Engineer: A leucine stands out among the acidic residues of a short helix on our target, dihydroorotate dehydrogenase from Planctomycetota, and the starting nanobody sits against it.

Target sequence: MKSERVGMSQPLYKLLSKREWQQVLETQVLEGFGVDLVDGFIHLSTADQVKETARLYFSGREDLMLVSVDSSCLEDTLRWEESRAGALFPHVYGMIPMSAMLGAEKLPLGVGGEHEFAF

Starting nanobody: ELQLVESGGGLVQAGGSLTVSCAASGFIISKVNMGWSRQAPGKERELVAAIETGGKTAYADTVKGRFTISRDNAKNTLYLQMNSLKPEDTAMYYCAKIRLKRRGRYDYWGQGTQVTVSG

Folding the sequences together gives this model.
């Protein structure tokens, strides 16, 4: 993470199915899936938010990928807007190119029934 | 030349049903994300239904459970089945080709078809 001299930029995250991630690999761009299309922006999460998102909306899923996004590449399209429980969530009003993605990793379901994050 | 031609609108009683359709030419609808948007007088245009290239659908909360988006790839035609119609569904309905661009969502839509729900 060496994007800025004084930056406090942290990765932002997207939960995708393995099939959706495969489509991103083929097209080299994330243009949104599901409710992203209807809402008109791509829903992302912070590290603190993504664990709860997985628990609330992706419980029991064994097909998940955790995609990491460099927020410094999103300056003109990223907005922080109120969503779940009044908290501010990162929304991207535009596509996310592969060049903005820091990586993707399988997100396994742990023995306690919650997804296992490496952070 | 890309064209989207909506049809099937009309006057319908509250609680009724109506199907609108959209004939597309100049591109293959199964190769892009497609949707239906609507605009009521004095309101902003909203996307109410989307269908992804792989066939996955998404809906705005205001229409979920009542509206169904579908397509006939052989006829290159998009449909919106609207059931349990309410007066608040009154709007001009537009077929949309959906693509997020770097600085926002890019939609391309036709002339629209009017749906008026009375009662």
């Amino acid at each position: 993470m060496k994007s800025e001299r004084v930056g406090m930029s942290q990765p932002l995250y997207k939960l995708l199915s393995k099939r959706e991630w495969q489509q991103v690999l083929e097209t080299q761009v994330l243009e949104g899936f599901g409710v992203d299309l209807v809402d008109g922006f791509i829903h992302l999460s912070t590290a603190d938010q993504v664990k709860e998102t997985a628990r609330l909306y992706f419980s029991g899923r064994e097909d998940l990928m955790l995609v990491s996004v460099d927020s410094s590449c999103l300056e003109d399209t990223l907005r922080w807007e109120e969503s779940r429980a009044g908290a501010l969530f990162p929304h991207v009003y535009g596509m996310i190119p592969m060049s903005a993605m820091l990586g993707a990793e399988k997100l396994p379901l742990g023995v306690g029934g919650e997804h296992e994050f490496a952070f | 030349e890309l064209q989207l031609v909506e049809s099937g609108g009309g006057l319908v009683q509250a609680g009724g049903s109506l199907t609108v359709s959209c004939a597309a030419s100049g591109f293959i609808i199964s190769k892009v994300n497609m949707g239906w948007s609507r605009q009521a007088p004095g309101k902003e245009r909203e996307l109410v239904a989307a269908i992804e290239t792989g066939g996955k659908t998404a809906y705005a909360d205001t229409v979920k459970g009542r509206f169904t988006i579908s397509r006939d790839n052989a006829k290159n035609t998009l449909y919106l089945q609207m059931n349990s119609l309410k007066p608040e569904d009154t709007a001009m309905y537009y077929c949309a080709k959906i693509r997020l661009k770097r600085r926002g969502r890019y939609d391309y839509w036709g002339q629209g078809t009017q749906v008026t729900v009375s009662g």

Analyst: That is target L37, touched by binder N33, A50 and E52. Numbering runs sequentially along each chain, with no antibody scheme. However plausible, the structures and binding effects here are all computed, not measured.

Engineer: The first mutant swaps G to S at position 54, in the binder's CDR2, where glycine has no lasting target contact. Does it enhance binding?

Analyst: Yes, it enhances predicted binding and becomes the running best. Serine makes no lasting contact either, but binder L100 now rests against target E31 and G40. Serine may restrict CDR2's flexibility and help indirectly.

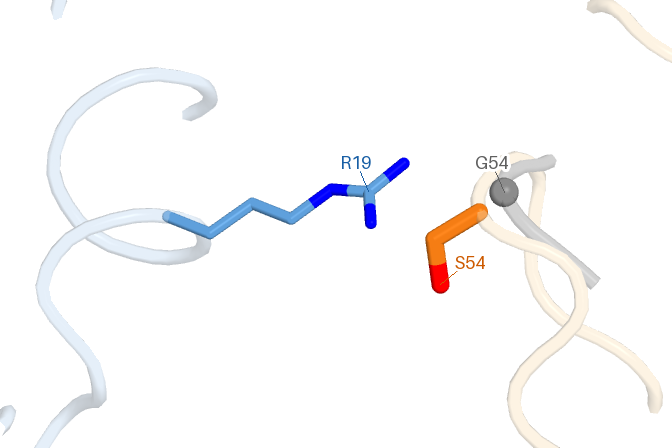
G to S at position 54, with the old residue gray, the new one orange and target R19 blue. Dashes in these pictures mark polar contacts in a single prediction; the text goes by what most predictions agree on, which may be fewer bonds.

Engineer: Building on that, take K to R at position 101 and R to G at position 103, in CDR3. K101 grazes target Y93 and G94, while R103 has no stable contact in this design. Tell me what the pair does to affinity.

Analyst: It raises predicted affinity, and both swaps carry forward. R101 grazes the same residues, G103 has no stable contact, and binder L100 gains target D36. Glycine may let the loop settle, but neither swap can be credited alone.

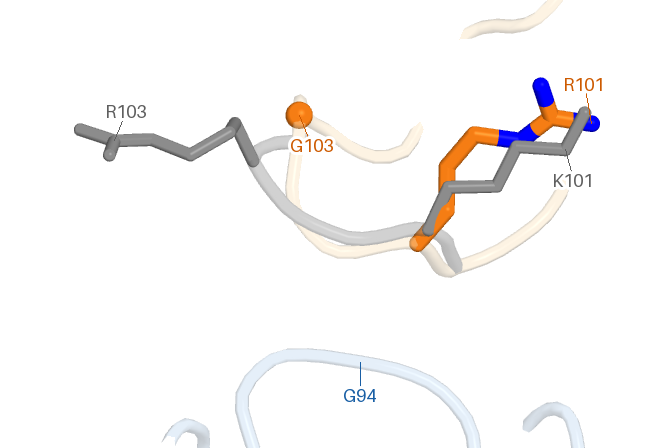
K to R at position 101 and R to G at position 103, with target G94.

Engineer: In CDR2, try E to R at position 52 with Y to E at position 59. E52 lies against target F33 and L37 and hydrogen-bonds to the G34 backbone, near the like-charged E20. Y59 brushes target V38. Does this weaken or strengthen association?

Analyst: It greatly weakens predicted association, and no reliable binding pose emerges. Arginine might complement target E20 in charge yet fit poorly where glutamate meets the backbone. The new charge at position 59 could also be responsible.

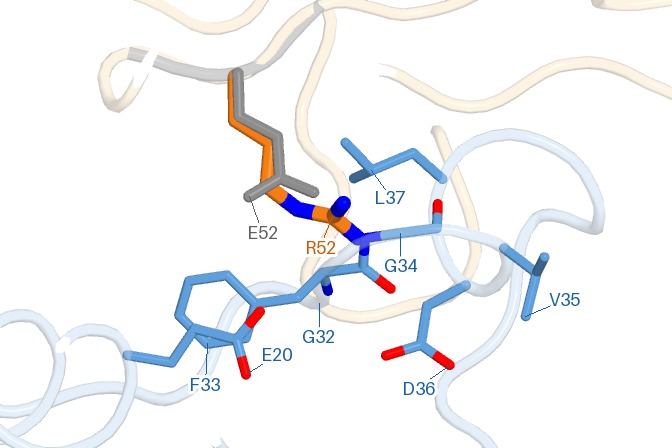
E to R at position 52, overlaid on the earlier design's pose, with target E20, F33, G34 and L37.

Engineer: Next is T to Y at position 53, where the CDR2 threonine just reaches target Q23. Does this mutant enhance binding?

Analyst: No, it reduces predicted binding, so threonine stays. Tyrosine both leans on Q23 and hydrogen-bonds to it, so the contacts do not explain the loss.

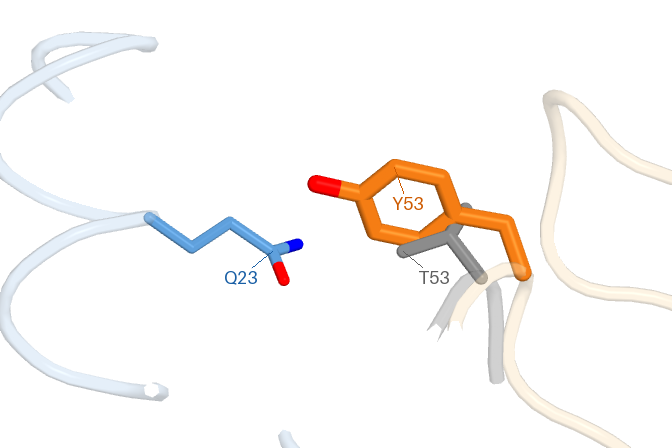
T to Y at position 53, with target Q23.

Engineer: Take I to T at position 28, in CDR1, and L to F at position 100, in CDR3. I28 has no regular target contact, while L100 sits among target E31, D36, L37, G40, F41 and I42. What happens to affinity?

Analyst: Predicted affinity rises, and both swaps join the running best. F100 keeps those neighbors, adds target G32, G94 and M95, and hydrogen-bonds through its backbone to E31. Binder G103 and G104 gain backbone hydrogen bonds with target Y93, as does binder R105 with target G40. T28 makes no regular contact. The broad ring probably fills this hollow more fully, though the pairing leaves its contribution uncertain.

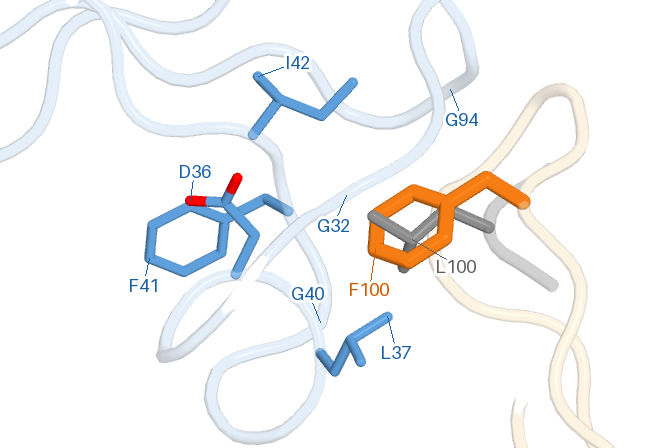
L to F at position 100, with target G32, D36, L37, G40, F41, I42 and G94.

Engineer: In CDR2, consider T to L at position 53 and A to S at position 58. T53 skims target Q23, and A58 rests on target G34. Is association weakened or strengthened?

Analyst: Neither, in the prediction, so the running best stands. Both new residues keep those contacts, although the binder's framework L47 loses target V38. Serine is probably small enough to sit where alanine does.

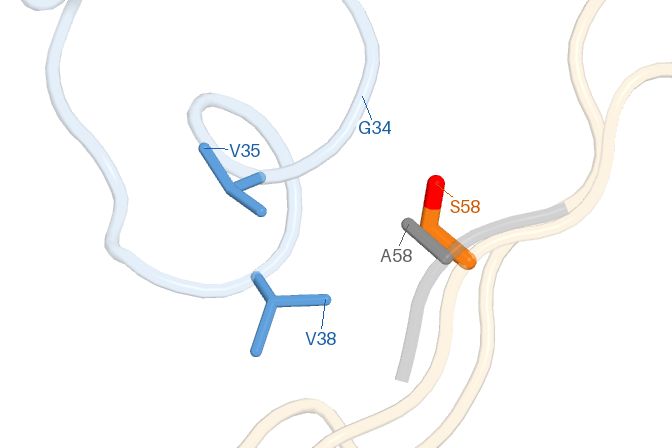
A to S at position 58, with target G34, V35 and V38.

Engineer: Now F to M at position 100, replacing the ring that lies between the target's L37 helix and its G94 loop. Does that enhance binding?

Analyst: No, predicted binding is essentially unaltered, and phenylalanine stays. Methionine retains target E31, G40, F41, I42 and G94, but loses the remaining contacts and the backbone hydrogen bond. A long, flexible hydrophobic chain apparently covers enough of the hollow.

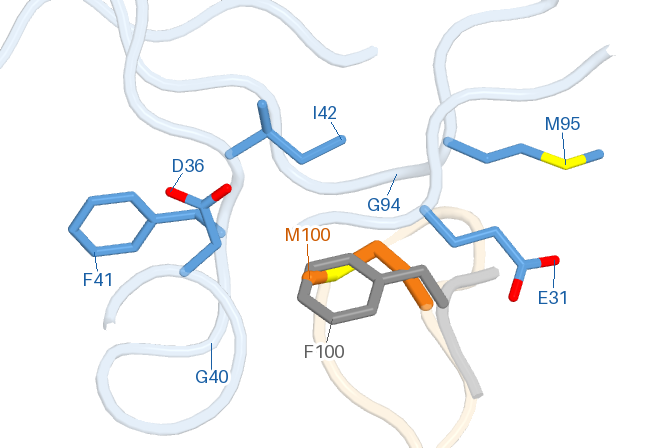
F to M at position 100, with target E31, D36, G40, F41, I42, G94 and M95.

Engineer: What about F to L at position 100 with G to R at position 103? F100 occupies that hollow, and G103 bonds to the backbone of target Y93. Tell me what restoring these starting residues does to affinity.

Analyst: It lowers predicted affinity sharply. Leucine touches the same residues as methionine, and R103 only grazes Y93. Binder G104 loses its bond to Y93, and binder R105 loses its hold on target G40. Disrupted backbone pairing may therefore matter more than the reduced packing, though either swap could cause it.

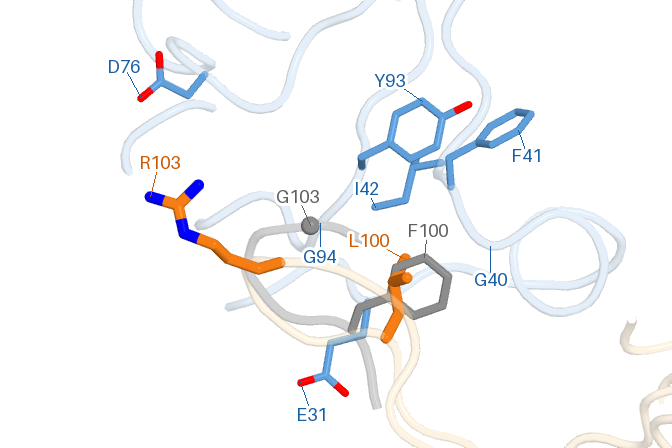
F to L at position 100 and G to R at position 103, with target E31, G40, I42, D76 and Y93.

Engineer: Try R to K at position 99, where the CDR3 arginine forms a salt bridge with target E31. Does it weaken or strengthen association?

Analyst: It is predicted to do neither, and arginine stays. Lysine scarcely reaches E31, and binder F100 loses its backbone bond to that residue. These polar links seem to add little, perhaps because water competes for them.

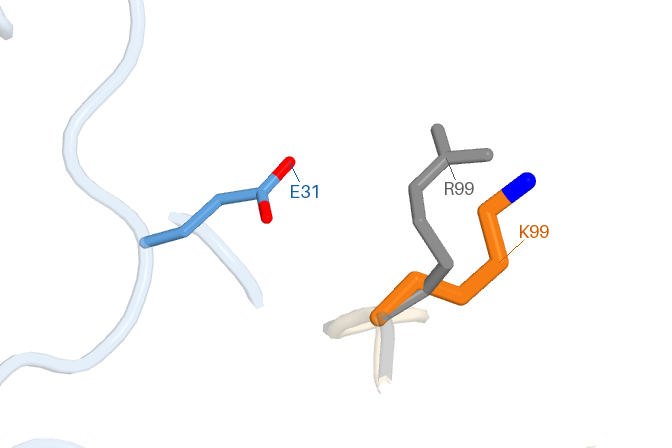
R to K at position 99, with target E31.

Engineer: This mutant combines S to N at position 54 and R to L at position 101. S54 lightly touches target R19, and R101 skims target Y93 and G94. Does it enhance binding?

Analyst: No, it reduces computed binding, and neither swap is kept. N54 rests against R19, while L101 brushes target G94 and M95. Leucine may be poorly buried there, but the contacts offer no clear cause.

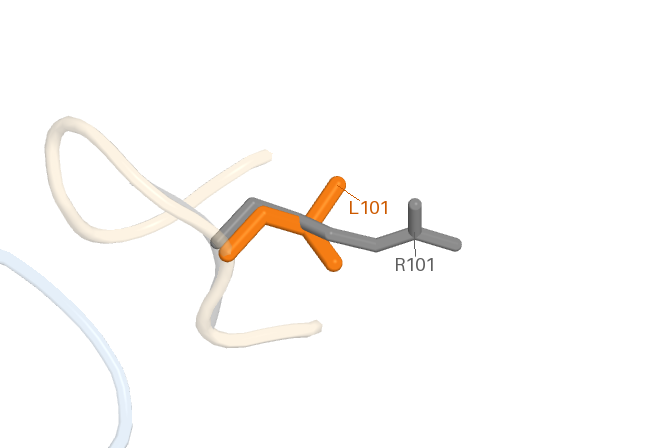
R to L at position 101, with no target residue near enough to be drawn.

Engineer: Consider G to V at position 104, where the CDR3 glycine shares a backbone hydrogen bond with target Y93. What does that do to affinity?

Analyst: It lowers modelled affinity greatly. Valine has no lasting target contact, binder R99 loses its bridge to target E31, and binder F100 loses both its E31 bond and its contact with target M95. Glycine probably allows a close approach or a backbone bend that branched valine cannot, so the disturbance spreads along the loop.

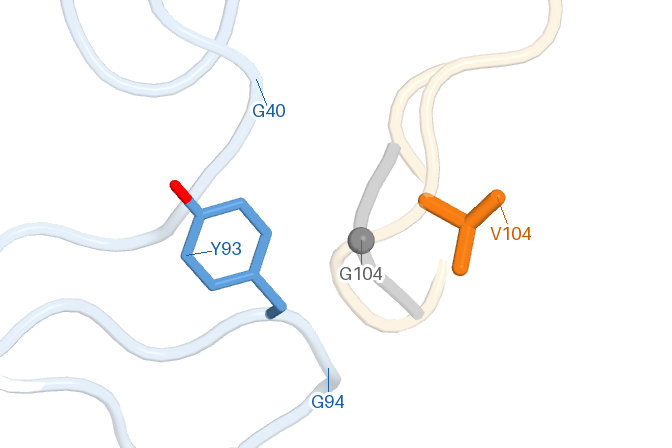
G to V at position 104, with target G40, Y93 and G94.

Engineer: Back in CDR2, take A to R at position 50. Alanine sits against target L37. Does the swap weaken or strengthen association?

Analyst: It weakens predicted association severely, leaving no dependable pose from which to read contacts. A methyl group suits the nonpolar leucine, whereas a long, charged side chain probably has no room.

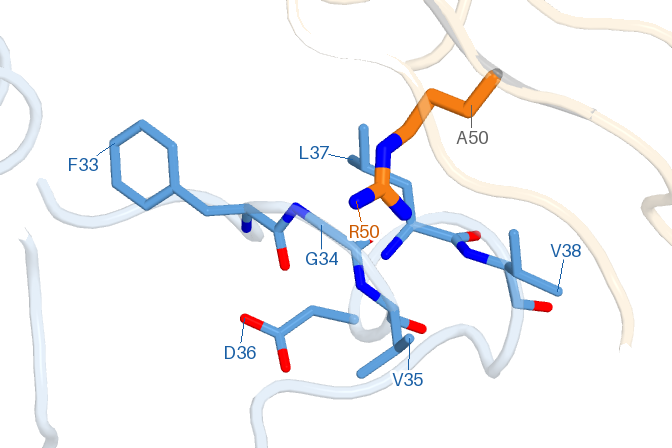
A to R at position 50, overlaid on the earlier design's pose, with target F33 through V38.

Engineer: Now Y to F at position 59 with R to E at position 99. Y59 grazes target V38, and R99 pairs with target E31. Does this mutant enhance binding?

Analyst: No, predicted binding is about the same, and the running best holds. F59 still grazes V38, E99 has no stable contact, and binder F100 loses its bond to E31 and its contact with target M95. Tolerance of a charge reversal again suggests that the salt bridge is dispensable.

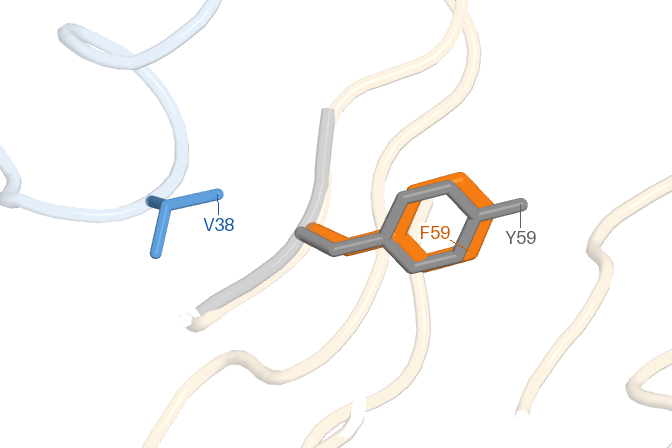
Y to F at position 59, with target V38.

Engineer: Take G to L at position 103, whose backbone bonds to target Y93. Tell me what it does to affinity.

Analyst: It leaves predicted affinity roughly unchanged, so glycine stays. Leucine brushes target D76, T77 and Y93 without that bond. Binder R105 loses its backbone bond to target G40, while binder R101 gains one to target M95, which may compensate. Position 103 does not appear to require glycine.

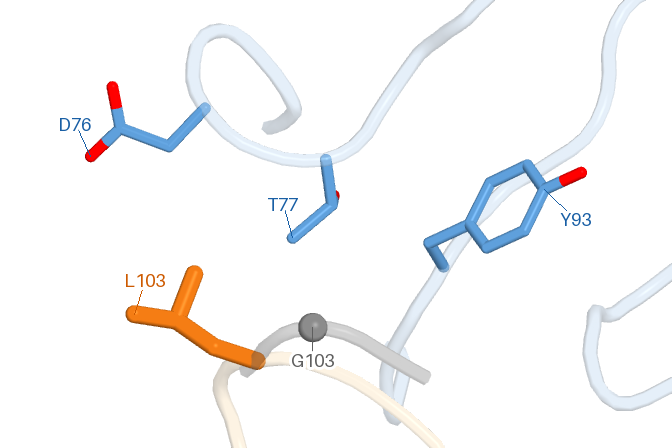
G to L at position 103, with target D76, T77 and Y93.

Engineer: Combine E to M at position 52 with G to Y at position 104. E52 contacts target F33, G34 and L37, and G104 bonds to target Y93. Is association weakened or strengthened?

Analyst: It is greatly weakened in the prediction, with no trustworthy pose. Methionine cannot reproduce glutamate's hydrogen bonding, and tyrosine may disturb CDR3 as valine seems to. Either could suffice.

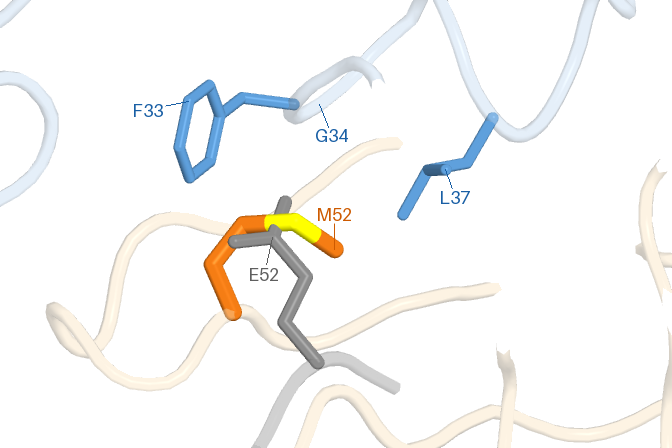
E to M at position 52, with target F33, G34 and L37.

Engineer: Try E to S at position 52 with R to F at position 101. E52 has those same contacts, and R101 lightly touches target Y93 and G94. Does this enhance binding?

Analyst: No, it reduces predicted binding steeply, and the pose is too uncertain to interpret. Serine may be too short to replace glutamate's contacts, although phenylalanine could share the blame.

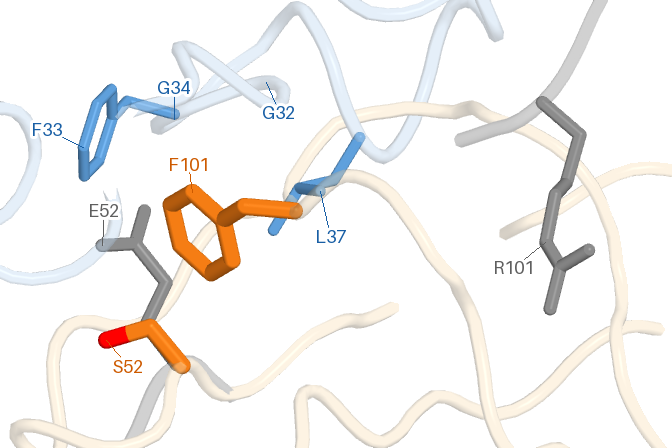
E to S at position 52 and R to F at position 101, overlaid on the earlier design's pose, with target G32, F33, G34 and L37.

Engineer: Which design comes out best overall?

Analyst: The one carrying I to T at position 28, G to S at position 54, L to F at position 100, K to R at position 101 and R to G at position 103. It is predicted to bind far better than the start, with moderate confidence in its interface.

Its sequence: ELQLVESGGGLVQAGGSLTVSCAASGFTISKVNMGWSRQAPGKERELVAAIETSGKTAYADTVKGRFTISRDNAKNTLYLQMNSLKPEDTAMYYCAKIRFRRGGRYDYWGQGTQVTVSG

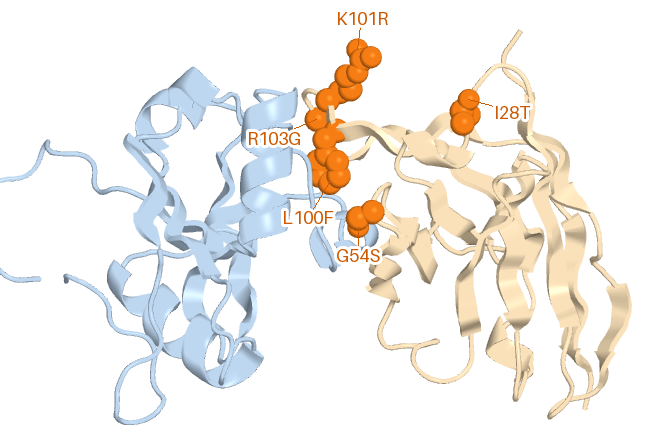
The whole final complex, target pale blue and binder pale orange, with side chains that differ from the start as orange spheres.

Engineer: So what does this target want from a binder?

Analyst: The predictions favor a large hydrophobic residue at binder position 100, phenylalanine or methionine, against target G40, F41 and I42. They favor glycine at 104, with the CDR3 backbone bonding to target Y93. Around target L37 and G34, they favor alanine at binder position 50, a small residue at 58 and probably glutamate at 52, although 52 is never swapped alone. The charge at 99 seems unimportant, and 103 accepts glycine or leucine.

They argue against arginine at 50, tyrosine at 53, bulk at 104, leucine at 100 combined with arginine at 103 and, less certainly, hydrophobic residues at 101.